# Antibody contacts with a Thoeris anti-defense 2-like protein

The target was a Thoeris anti-defense 2-like domain-containing protein from the Parcubacteria group, possibly a single domain of it. Its site combined lysine-rich loops and strands with exposed hydrophobic side chains. All structures and binding outcomes described here were computed, not measured.

Target sequence: MKKNLSQSPVPPKKESNKIVTNLSFPNAIQAIINGKKVRRVEWSSLKEYGLLKDNFLMIHRNGKFHTWIVSEGDLLAIDWVIVN

Starting antibody Fv: VH: QVQLPESGPRLVKPSETLSLTCSVSGESVTSTNAVWTWIRQHPGKGLEWIGNILLPRVTQYSPSLKTRLTISIDTSKNQFYLRLNSATAADTAVYYCARQEIDDRSDPISFLGLDVWGQGTTVTVSS VL: DIVMTQSPLSLPVTPGEPASISCRSSQSLVDVDDVSELDWYLQKPGQSPQLLIYLASNRFSGVPDRFSGSGSGTYFTLKISRVEAEDVGVYYCMQSYGDLLTFGQGTKVEIK

Predicted structure:
């Protein structure tokens, strides 16, 4: 059963989520290991993100999960963001 | 409760920039589980998605408007903005801001409905 | 670019009767979790649109249970079991499966 989020008129949940941005790749990988999803700011799709899924490094793209092949650009990037 | 009033000039001259503000209350514009969205409706016509922004630097734009369109966030004022350059009469419409919820704990992330809308503001581009 | 096509575009109804609106997408809206990212909205005369149904079949909070959504993939239906006078307005489907969100053309429901 799909989730029911943000059901007014109940007060919103605590807004404690802050943007974690400007991460290096090592910090992004640490976040992934901690169960977070990450992406780069330069990726144009909101539906693209990397994560650890079933103990594999994966990327969601075009409605599917794929093995994430990390590029040189990814390794050197400093625009990583935690999605959650 | 979250509210999203739109504001900005109601009359824009052709070739000038159409600029609108959505003031967010009841939630931080930096929320990681909300996508801040602009939608317009031409006179007598249906709804048209313009673009959205999640986090200050991640944006998506309608291809027909992409070359003229900028959506941005000002976290200190808790507002997000629409800027549409080189306005023409075809940009005359009611403009809405809206919030789309994200369930970011699901795999895949679920993009839920546009559950909060502003009241809408009419912008006329007059030659 | 995902095209959403609604039918009918105009739907005159008698209060108390059922109503059904369909929405067809040019592509499947199903992600790997078998969930279709398809919403239904109602815009009453002179008002902003309001969310009725999200993810094809989930009724938004406060929406009467006479509204129901069904379907998956490329074909979706909104049903109103017994139309009331307050249900008049224009109904829109919208997909959020793609990066670009698109609305159907709208279905105008009015009392005949």
């Amino acid at each position: 059963m799909k989730k029911n989020l943000s059901q007014s008129p109940v007060p919103p949940k605590k807004e404690s989520n802050k943007i974690v941005t400007n991460l290096s790749f090592p910090n992004a990988i640490q976040a992934i290991i901690n169960g977070k999803k990450v992406r780069r700011v330069e990726w144009s799709s909101l539906k693209e993100y990397g994560l650890l899924k079933d103990n594999f490094l994966m990327i969601h793209r075009n409605g599917k999960f794929h093995t994430w092949i990390v590029s040189e650009g990814d390794l050197l990037a400093i625009d990583w963001v935690i999605v959650n | 409760q979250v509210q999203l009033p739109e504001s900005g000039p109601r009359l824009v001259k052709p070739s000038e920039t159409l600029s609108l503000t959505c003031s967010v209350s009841g939630e931080s514009v930096t929320s990681t589980n909300a996508v801040w969205t602009w939608i317009r409706q031409h006179p007598g016509k249906g709804l048209e998605w313009i673009g959205n922004i999640l986090l200050p630097r991640v944006t998506q734009y309608s291809p027909s408007l992409k070359t003229r369109l900028t959506i941005s966030i000002d976290t200190s004022k808790n507002q997000f903005y629409l800027r549409l350059n080189s306005a023409t009469a075809a940009d005359t419409a009611v403009y809405y801001c809206a919030r789309q919820e994200i369930d970011d704990r699901s795999d895949p992330i679920s993009f839920l409905g546009l559950d909060v809308w502003g009241q809408g503001t009419t912008v006329t581009v007059s030659s | 670019d995902i095209v959403m096509t609604q039918s009918p575009l105009s739907l005159p109804v008698t209060p108390g009767e059922p109503a059904s609106i369909s929405c067809r997408s040019s592509q499947s809206l199903v992600d790997v979790d078998d969930v279709s990212e398809l919403d239904w909205y109602l815009q009453k005369p002179g008002q902003s649109p309001q969310l009725l149904i999200y993810l094809a079949s989930n009724r938004f909070s406060g929406v009467p249970d006479r509204f129901s959504g069904s379907g998956s993939g490329t074909y979706f239906t909104l049903k109103i079991s017994r139309v009331e006078a307050e249900d008049v307005g224009v109904y829109y489907c919208m997909q959020s499966y793609g990066d670009l969100l698109t609305f159907g053309q709208g279905t105008k429901v009015e009392i005949k």

Residues are numbered sequentially along each chain, not by an antibody convention.

## 1. CDR-H2 and CDR-H3

After three heavy-chain swaps, leucine in place of both Val58 and Asp104 and aspartate in place of Arg105, predicted affinity was higher. Leu58 kept valine's contact with target Leu46 and also reached Ile19. Leu104 packed against target Val83, while Asp105 took over the hydrogen bond to target Asn84. Fuller hydrophobic packing may have helped, though no swap was isolated. This became the best design so far.

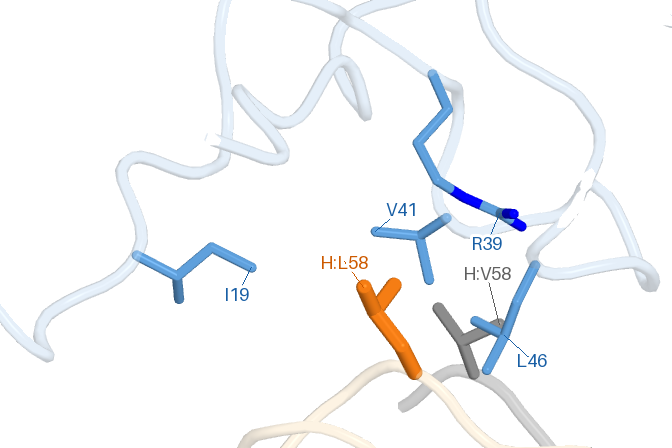
Heavy-chain Val58 (gray) and its replacement leucine (orange), with target Ile19, Arg39, Val41 and Leu46 (blue). Here and below, any dashes link polar atoms that lie close in one sampled model; the text counts only contacts that most of the models share.

## 2. CDR-H3

Heavy-chain proline in place of Leu104, asparagine in place of Ser110 and leucine in place of Phe111 were together likely detrimental to binding. The antibody shifted, and these positions lost their respective contacts with target Val83, Lys3 and Leu46. The swaps were discarded.

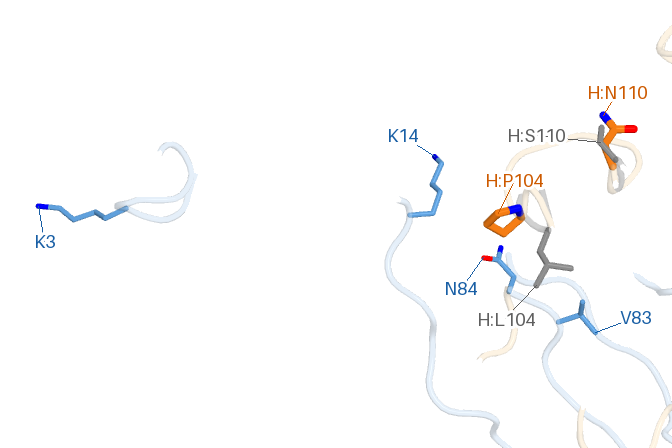
Heavy-chain Pro104 and Asn110, with target Lys3, Val83 and Asn84.

## 3. CDR-H2, CDR-H3 and CDR-L2

Per the model, isoleucine in place of heavy-chain Thr59, glycine in place of heavy-chain Pro108 and glutamate in place of light-chain Leu55 probably lowered affinity sharply. No reliable binding arrangement emerged. Only Pro108 had made firm contacts, with target His60 and Phe65, so glycine may have removed both packing and loop rigidity.

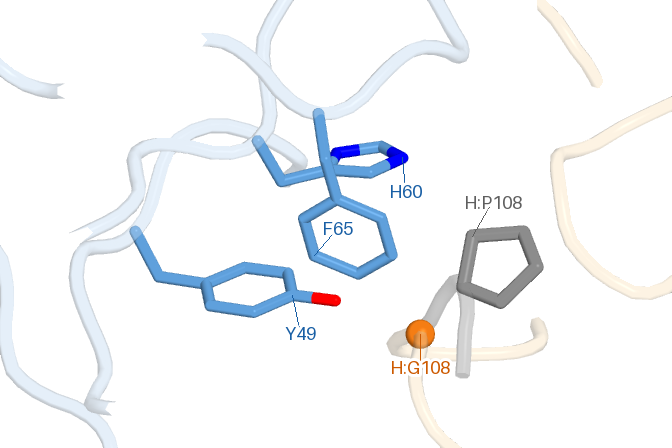
Glycine in place of heavy-chain Pro108, with target Tyr49, His60 and Phe65.

## 4. CDR-H3

Our model estimated that heavy-chain asparagine in place of Asp105 and phenylalanine in place of Ser110 diminished binding. Asn105 still bonded to target Asn84, but Phe110 lost serine's contact with target Lys3. Heavy-chain Asp107 moved its salt bridge from target Lys37 to Lys53, suggesting a rearranged loop. Neither swap was kept.

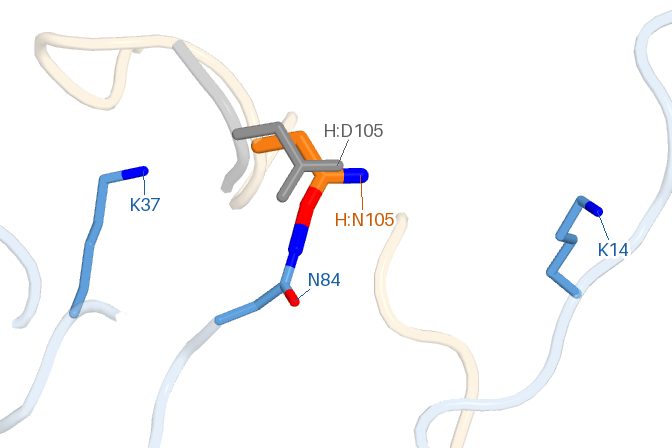
Asparagine in place of heavy-chain Asp105, with target Lys37 and Asn84.

## 5. CDR-H1

With asparagine in place of heavy-chain Ser31, predicted affinity was about the same. Serine had grazed target Asn17, whereas asparagine rested against Lys13. This apparently peripheral exchange was not retained.

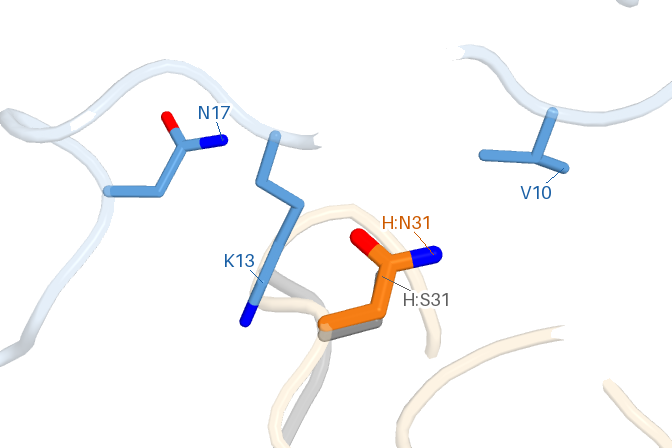
Asparagine in place of heavy-chain Ser31, with target Val10, Lys13 and Asn17.

## 6. CDR-L2

Histidine in place of light-chain Arg59 was likely neutral for binding. Neither residue touched the target consistently, and arginine stayed.

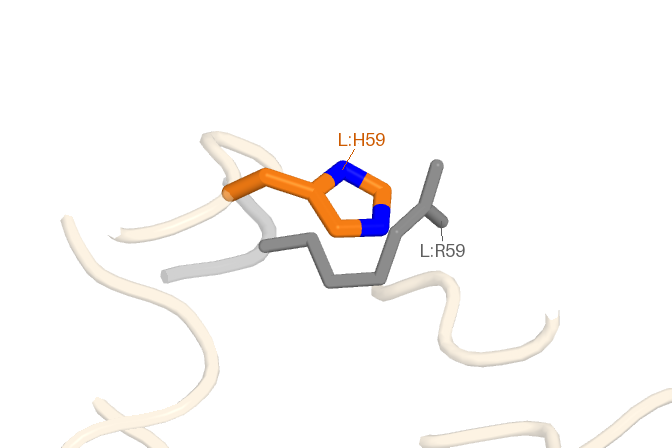
Histidine in place of light-chain Arg59, with no target residue near enough to draw.

## 7. The heavy-chain CDRs

Per the model, heavy-chain aspartate in place of Thr30, isoleucine in place of Arg57 and phenylalanine in place of Ile102 probably lowered affinity. Ile57 packed against target Thr21 and Val41 but could not reproduce arginine's hydrogen bond to Asn22. Asp30 and Phe102 found no steady partners, and as the antibody moved, heavy-chain Leu58 left target Leu46. The mutant was set aside.

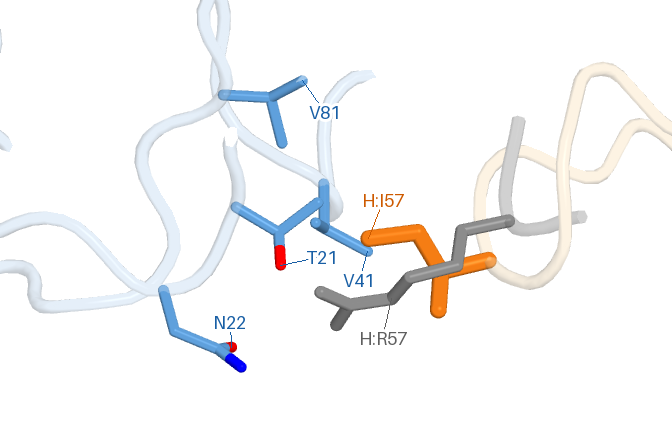
Isoleucine in place of heavy-chain Arg57, with target Thr21, Asn22 and Val41.

## 8. The heavy-chain CDRs

Our model estimated that heavy-chain asparagine in place of Ser31, valine in place of Arg57 and aspartate in place of Leu104 left binding essentially unchanged. Val57 traded target Thr21 and Asn22 for Val41. Asp104 traded target Val83 for Asn84 but kept its backbone hydrogen bond to Lys37, which needs no particular side chain. Nothing was carried forward.

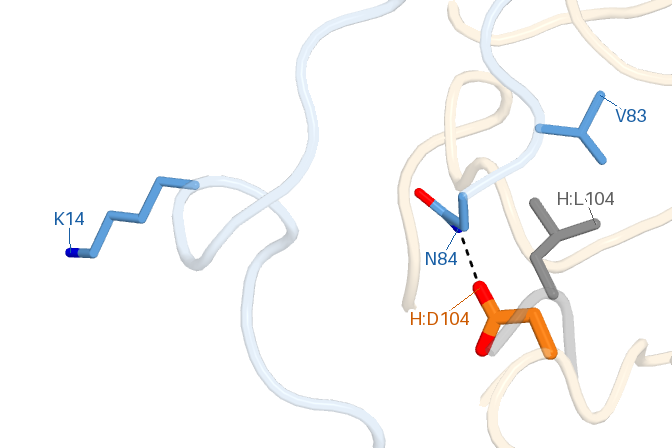
Aspartate in place of heavy-chain Leu104, with target Val83 and Asn84.

## 9. CDR-H3 and CDR-L2

With glycine in place of heavy-chain Ser106 and Ser110, and glutamate in place of light-chain Leu55, predicted affinity was about the same. Gly106 preserved the backbone bond to target Lys37, Gly110 lost target Lys3, and Glu55 made no steady contact. Heavy-chain Asp107 again switched to target Lys53, so that switch alone seems not to explain mutant 4. The swaps were dropped.

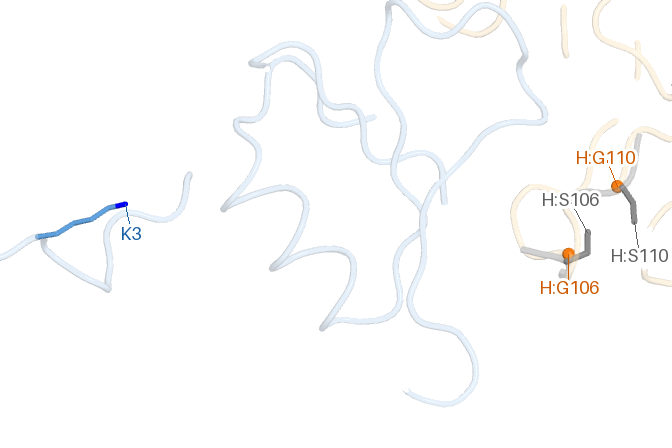
Glycines in place of heavy-chain Ser106 and Ser110, with target Lys3.

## 10. CDR-H1, light-chain framework and CDR-L3

Tyrosine in place of heavy-chain Thr30, histidine in place of light-chain Tyr54 and threonine in place of light-chain Asp99 were likely neutral overall. Tyr30 only brushed target Ile19, His54 lost target Asn4, and Thr99 touched target Ser45 without aspartate's hydrogen bond. A new bond from heavy-chain Gln60 to the target Leu46 backbone may have compensated. None was kept.

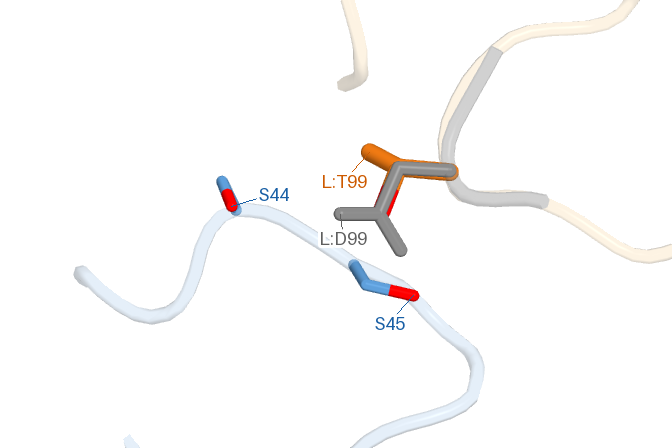
Threonine in place of light-chain Asp99, with target Ser44 and Ser45.

## 11. CDR-H1, CDR-H3 and CDR-L1

Per the model, methionine in place of heavy-chain Val35, serine in place of heavy-chain Pro108 and glutamine in place of light-chain Asp31 probably did not alter affinity. Met35 grazed target Leu46, Ser108 exchanged packing against target His60 and Phe65 for a backbone bond to Lys3, and Gln31 lost the hydrogen bond to target His60. Proline thus appeared replaceable, although the best design so far stood.

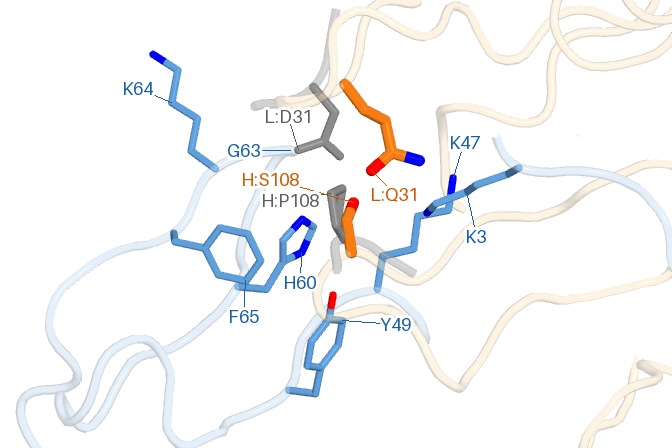
Heavy-chain Ser108 and light-chain Gln31, with target Lys3, His60, Gly63 and Phe65.

## 12. CDR-H2 and CDR-H3

Our model estimated that heavy-chain tyrosine in place of both Gln60 and Ile109, with glycine in place of Ser106, greatly diminished binding. The complex could not be modelled with confidence. Gly106 had been tolerated in mutant 9, which implicated the tyrosines. Their rings may have been too bulky where Gln60 had met target Leu46, or where Ile109 had packed against target Lys37 and Tyr49.

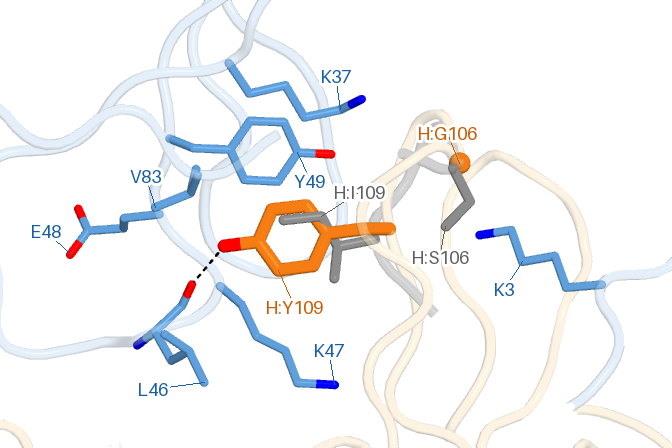
Heavy-chain Tyr109 and Gly106, with target Lys37, Lys47 and Tyr49.

## 13. CDR-H2 and CDR-H3

With heavy-chain glutamate in place of Leu58, tyrosine in place of Asp103 and arginine in place of Ser106, predicted affinity was far lower. No dependable placement was found. Glu58 may have put charge against hydrophobic target Ile19 and Leu46, and Arg106 may have repelled target Lys37. Tyr103 also enlarged a residue that had touched target Leu5. All were discarded.

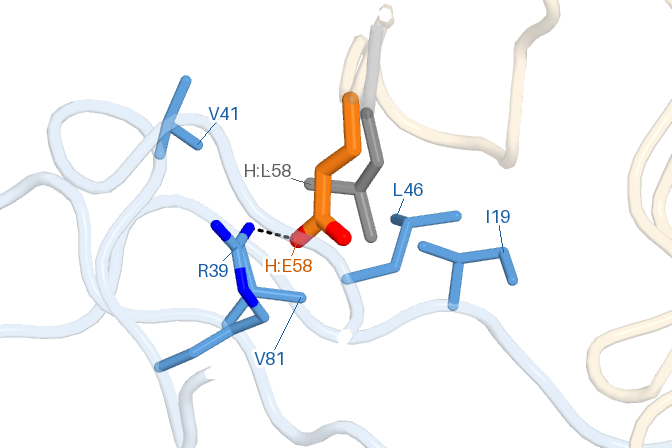
Glutamate in place of heavy-chain Leu58, with target Ile19, Val41 and Leu46.

## 14. CDR-H3

Heavy-chain histidine in place of Leu104 and glycine in place of Ser106 were likely neutral for binding. His104 packed against target Val83 and Asn84 and retained the backbone bond to Lys37, which Gly106 now scarcely touched. Position 104 again seemed permissive, and neither swap was adopted.

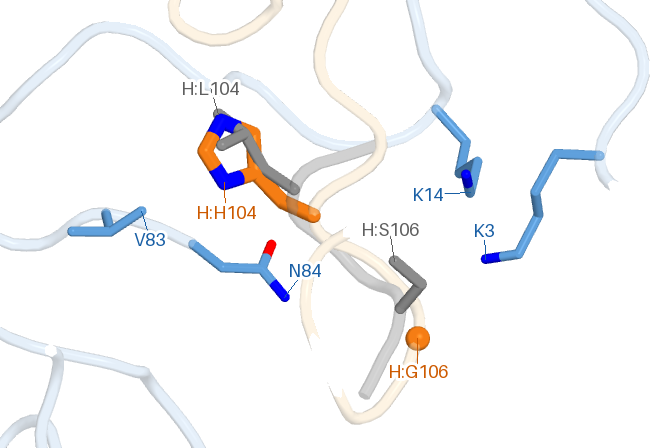
Heavy-chain His104 and Gly106, with target Val83 and Asn84.

## 15. CDR-H1 and CDR-H2

Per the model, heavy-chain asparagine in place of Ser31 and proline in place of Arg57 probably boosted affinity greatly. Pro57 kept target Thr21 and replaced the bond to Asn22 with a backbone bond to Arg39. The antibody shifted, bringing heavy-chain Thr30 and Thr32 into hydrogen bonds with the target's Ser16–Asn17 loop. Asn31 barely reached target Ser16 and had been neutral alone, so the likelier cause was proline constraining CDR-H2. This became the best design so far.

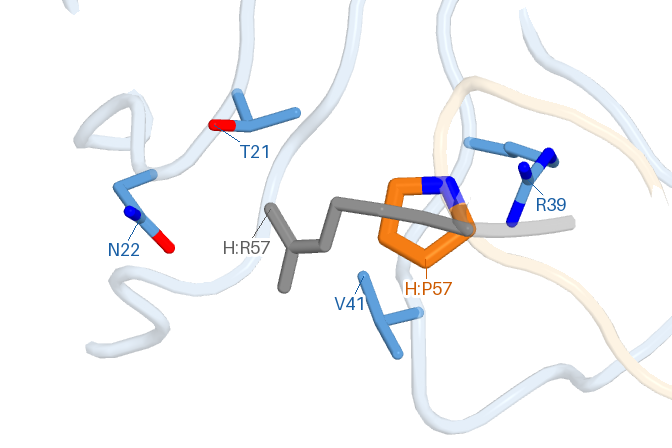
Proline in place of heavy-chain Arg57, with target Thr21, Asn22 and Arg39.

## 16. CDR-H3

Our model estimated that proline in place of heavy-chain Phe111 boosted binding. Phenylalanine had packed against target Leu46 and Lys47, whereas proline merely grazed Lys47. However, heavy-chain Ile102 now reached target Leu46, Asp107 met target Phe65, and Thr32 gained a bond to target Asn17. Proline presumably acted through loop shape, and it was carried forward.

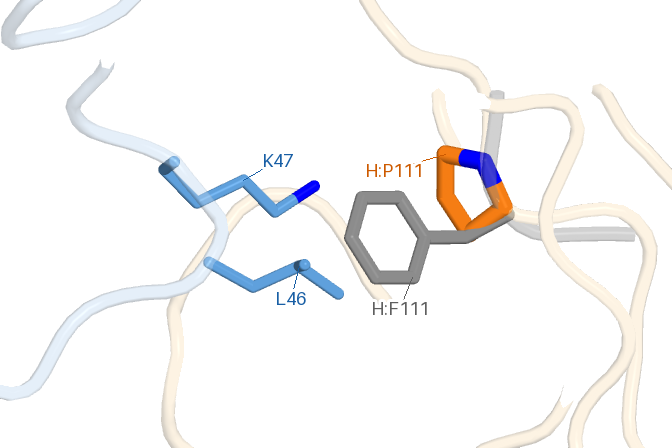
Proline in place of heavy-chain Phe111, with target Leu46 and Lys47.

## 17. CDR-H2, CDR-H3 and CDR-L1

With valine in place of heavy-chain Pro57, glutamate in place of heavy-chain Asp105 and aspartate in place of light-chain Val32, predicted affinity was far lower. Asp32 added bonds to the backbone of target Gly63 and Phe65, and Val57 packed against target Val41. Yet Glu105 lost target Asn84, and heavy-chain Thr32 lost its bonds to target Ser16 and Asn17. This was consistent with Pro57 positioning CDR-H1, without isolating it. The mutant was rejected.

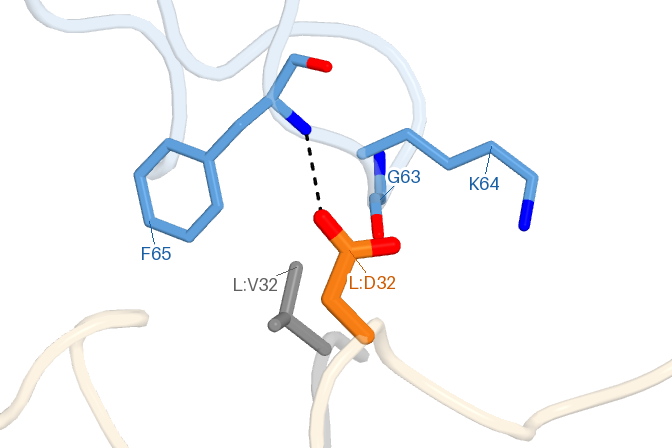
Aspartate in place of light-chain Val32, with target Gly63, Lys64 and Phe65.

## The final design and the target's preferences

Mutant 16 was the best overall, with a confidently modelled interface and far better predicted binding than the start. It carried heavy-chain Asn31, Pro57, Leu58, Leu104, Asp105 and Pro111.

Final sequence: VH: QVQLPESGPRLVKPSETLSLTCSVSGESVTNTNAVWTWIRQHPGKGLEWIGNILLPPLTQYSPSLKTRLTISIDTSKNQFYLRLNSATAADTAVYYCARQEIDLDSDPISPLGLDVWGQGTTVTVSS VL: DIVMTQSPLSLPVTPGEPASISCRSSQSLVDVDDVSELDWYLQKPGQSPQLLIYLASNRFSGVPDRFSGSGSGTYFTLKISRVEAEDVGVYYCMQSYGDLLTFGQGTKVEIK

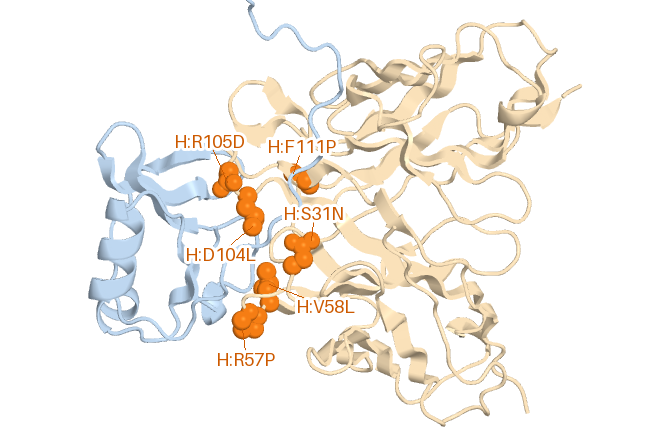
The final complex, with the target pale blue, the antibody pale orange and changed side chains as orange spheres.

The predictions favored hydrophobic cover for target Ile19 and Leu46, supplied by heavy-chain Leu55, Pro56, Leu58 and Ile102. Prolines at heavy-chain 57 and 111 appeared to set loop shape, with Thr30 and Thr32 hydrogen-bonding to the target's Ser16–Asn17 loop. Target Lys37, Tyr49 and Asn84 were held by heavy-chain acids at 105 and 107, aliphatic Ile109, and backbone bonds from 104 and 106, where leucine, aspartate or histidine and serine or glycine, respectively, were tolerated. Light-chain Glu37 paired with target Lys47, Asp31 and Asp99 bonded to target His60 and Ser45, and Val32 packed against target Phe65.

The predictions argued against charge at heavy-chain 58, arginine at 106, tyrosine at 60 or 109, larger residues at 110, and replacing Pro57, although each warning came from combined swaps.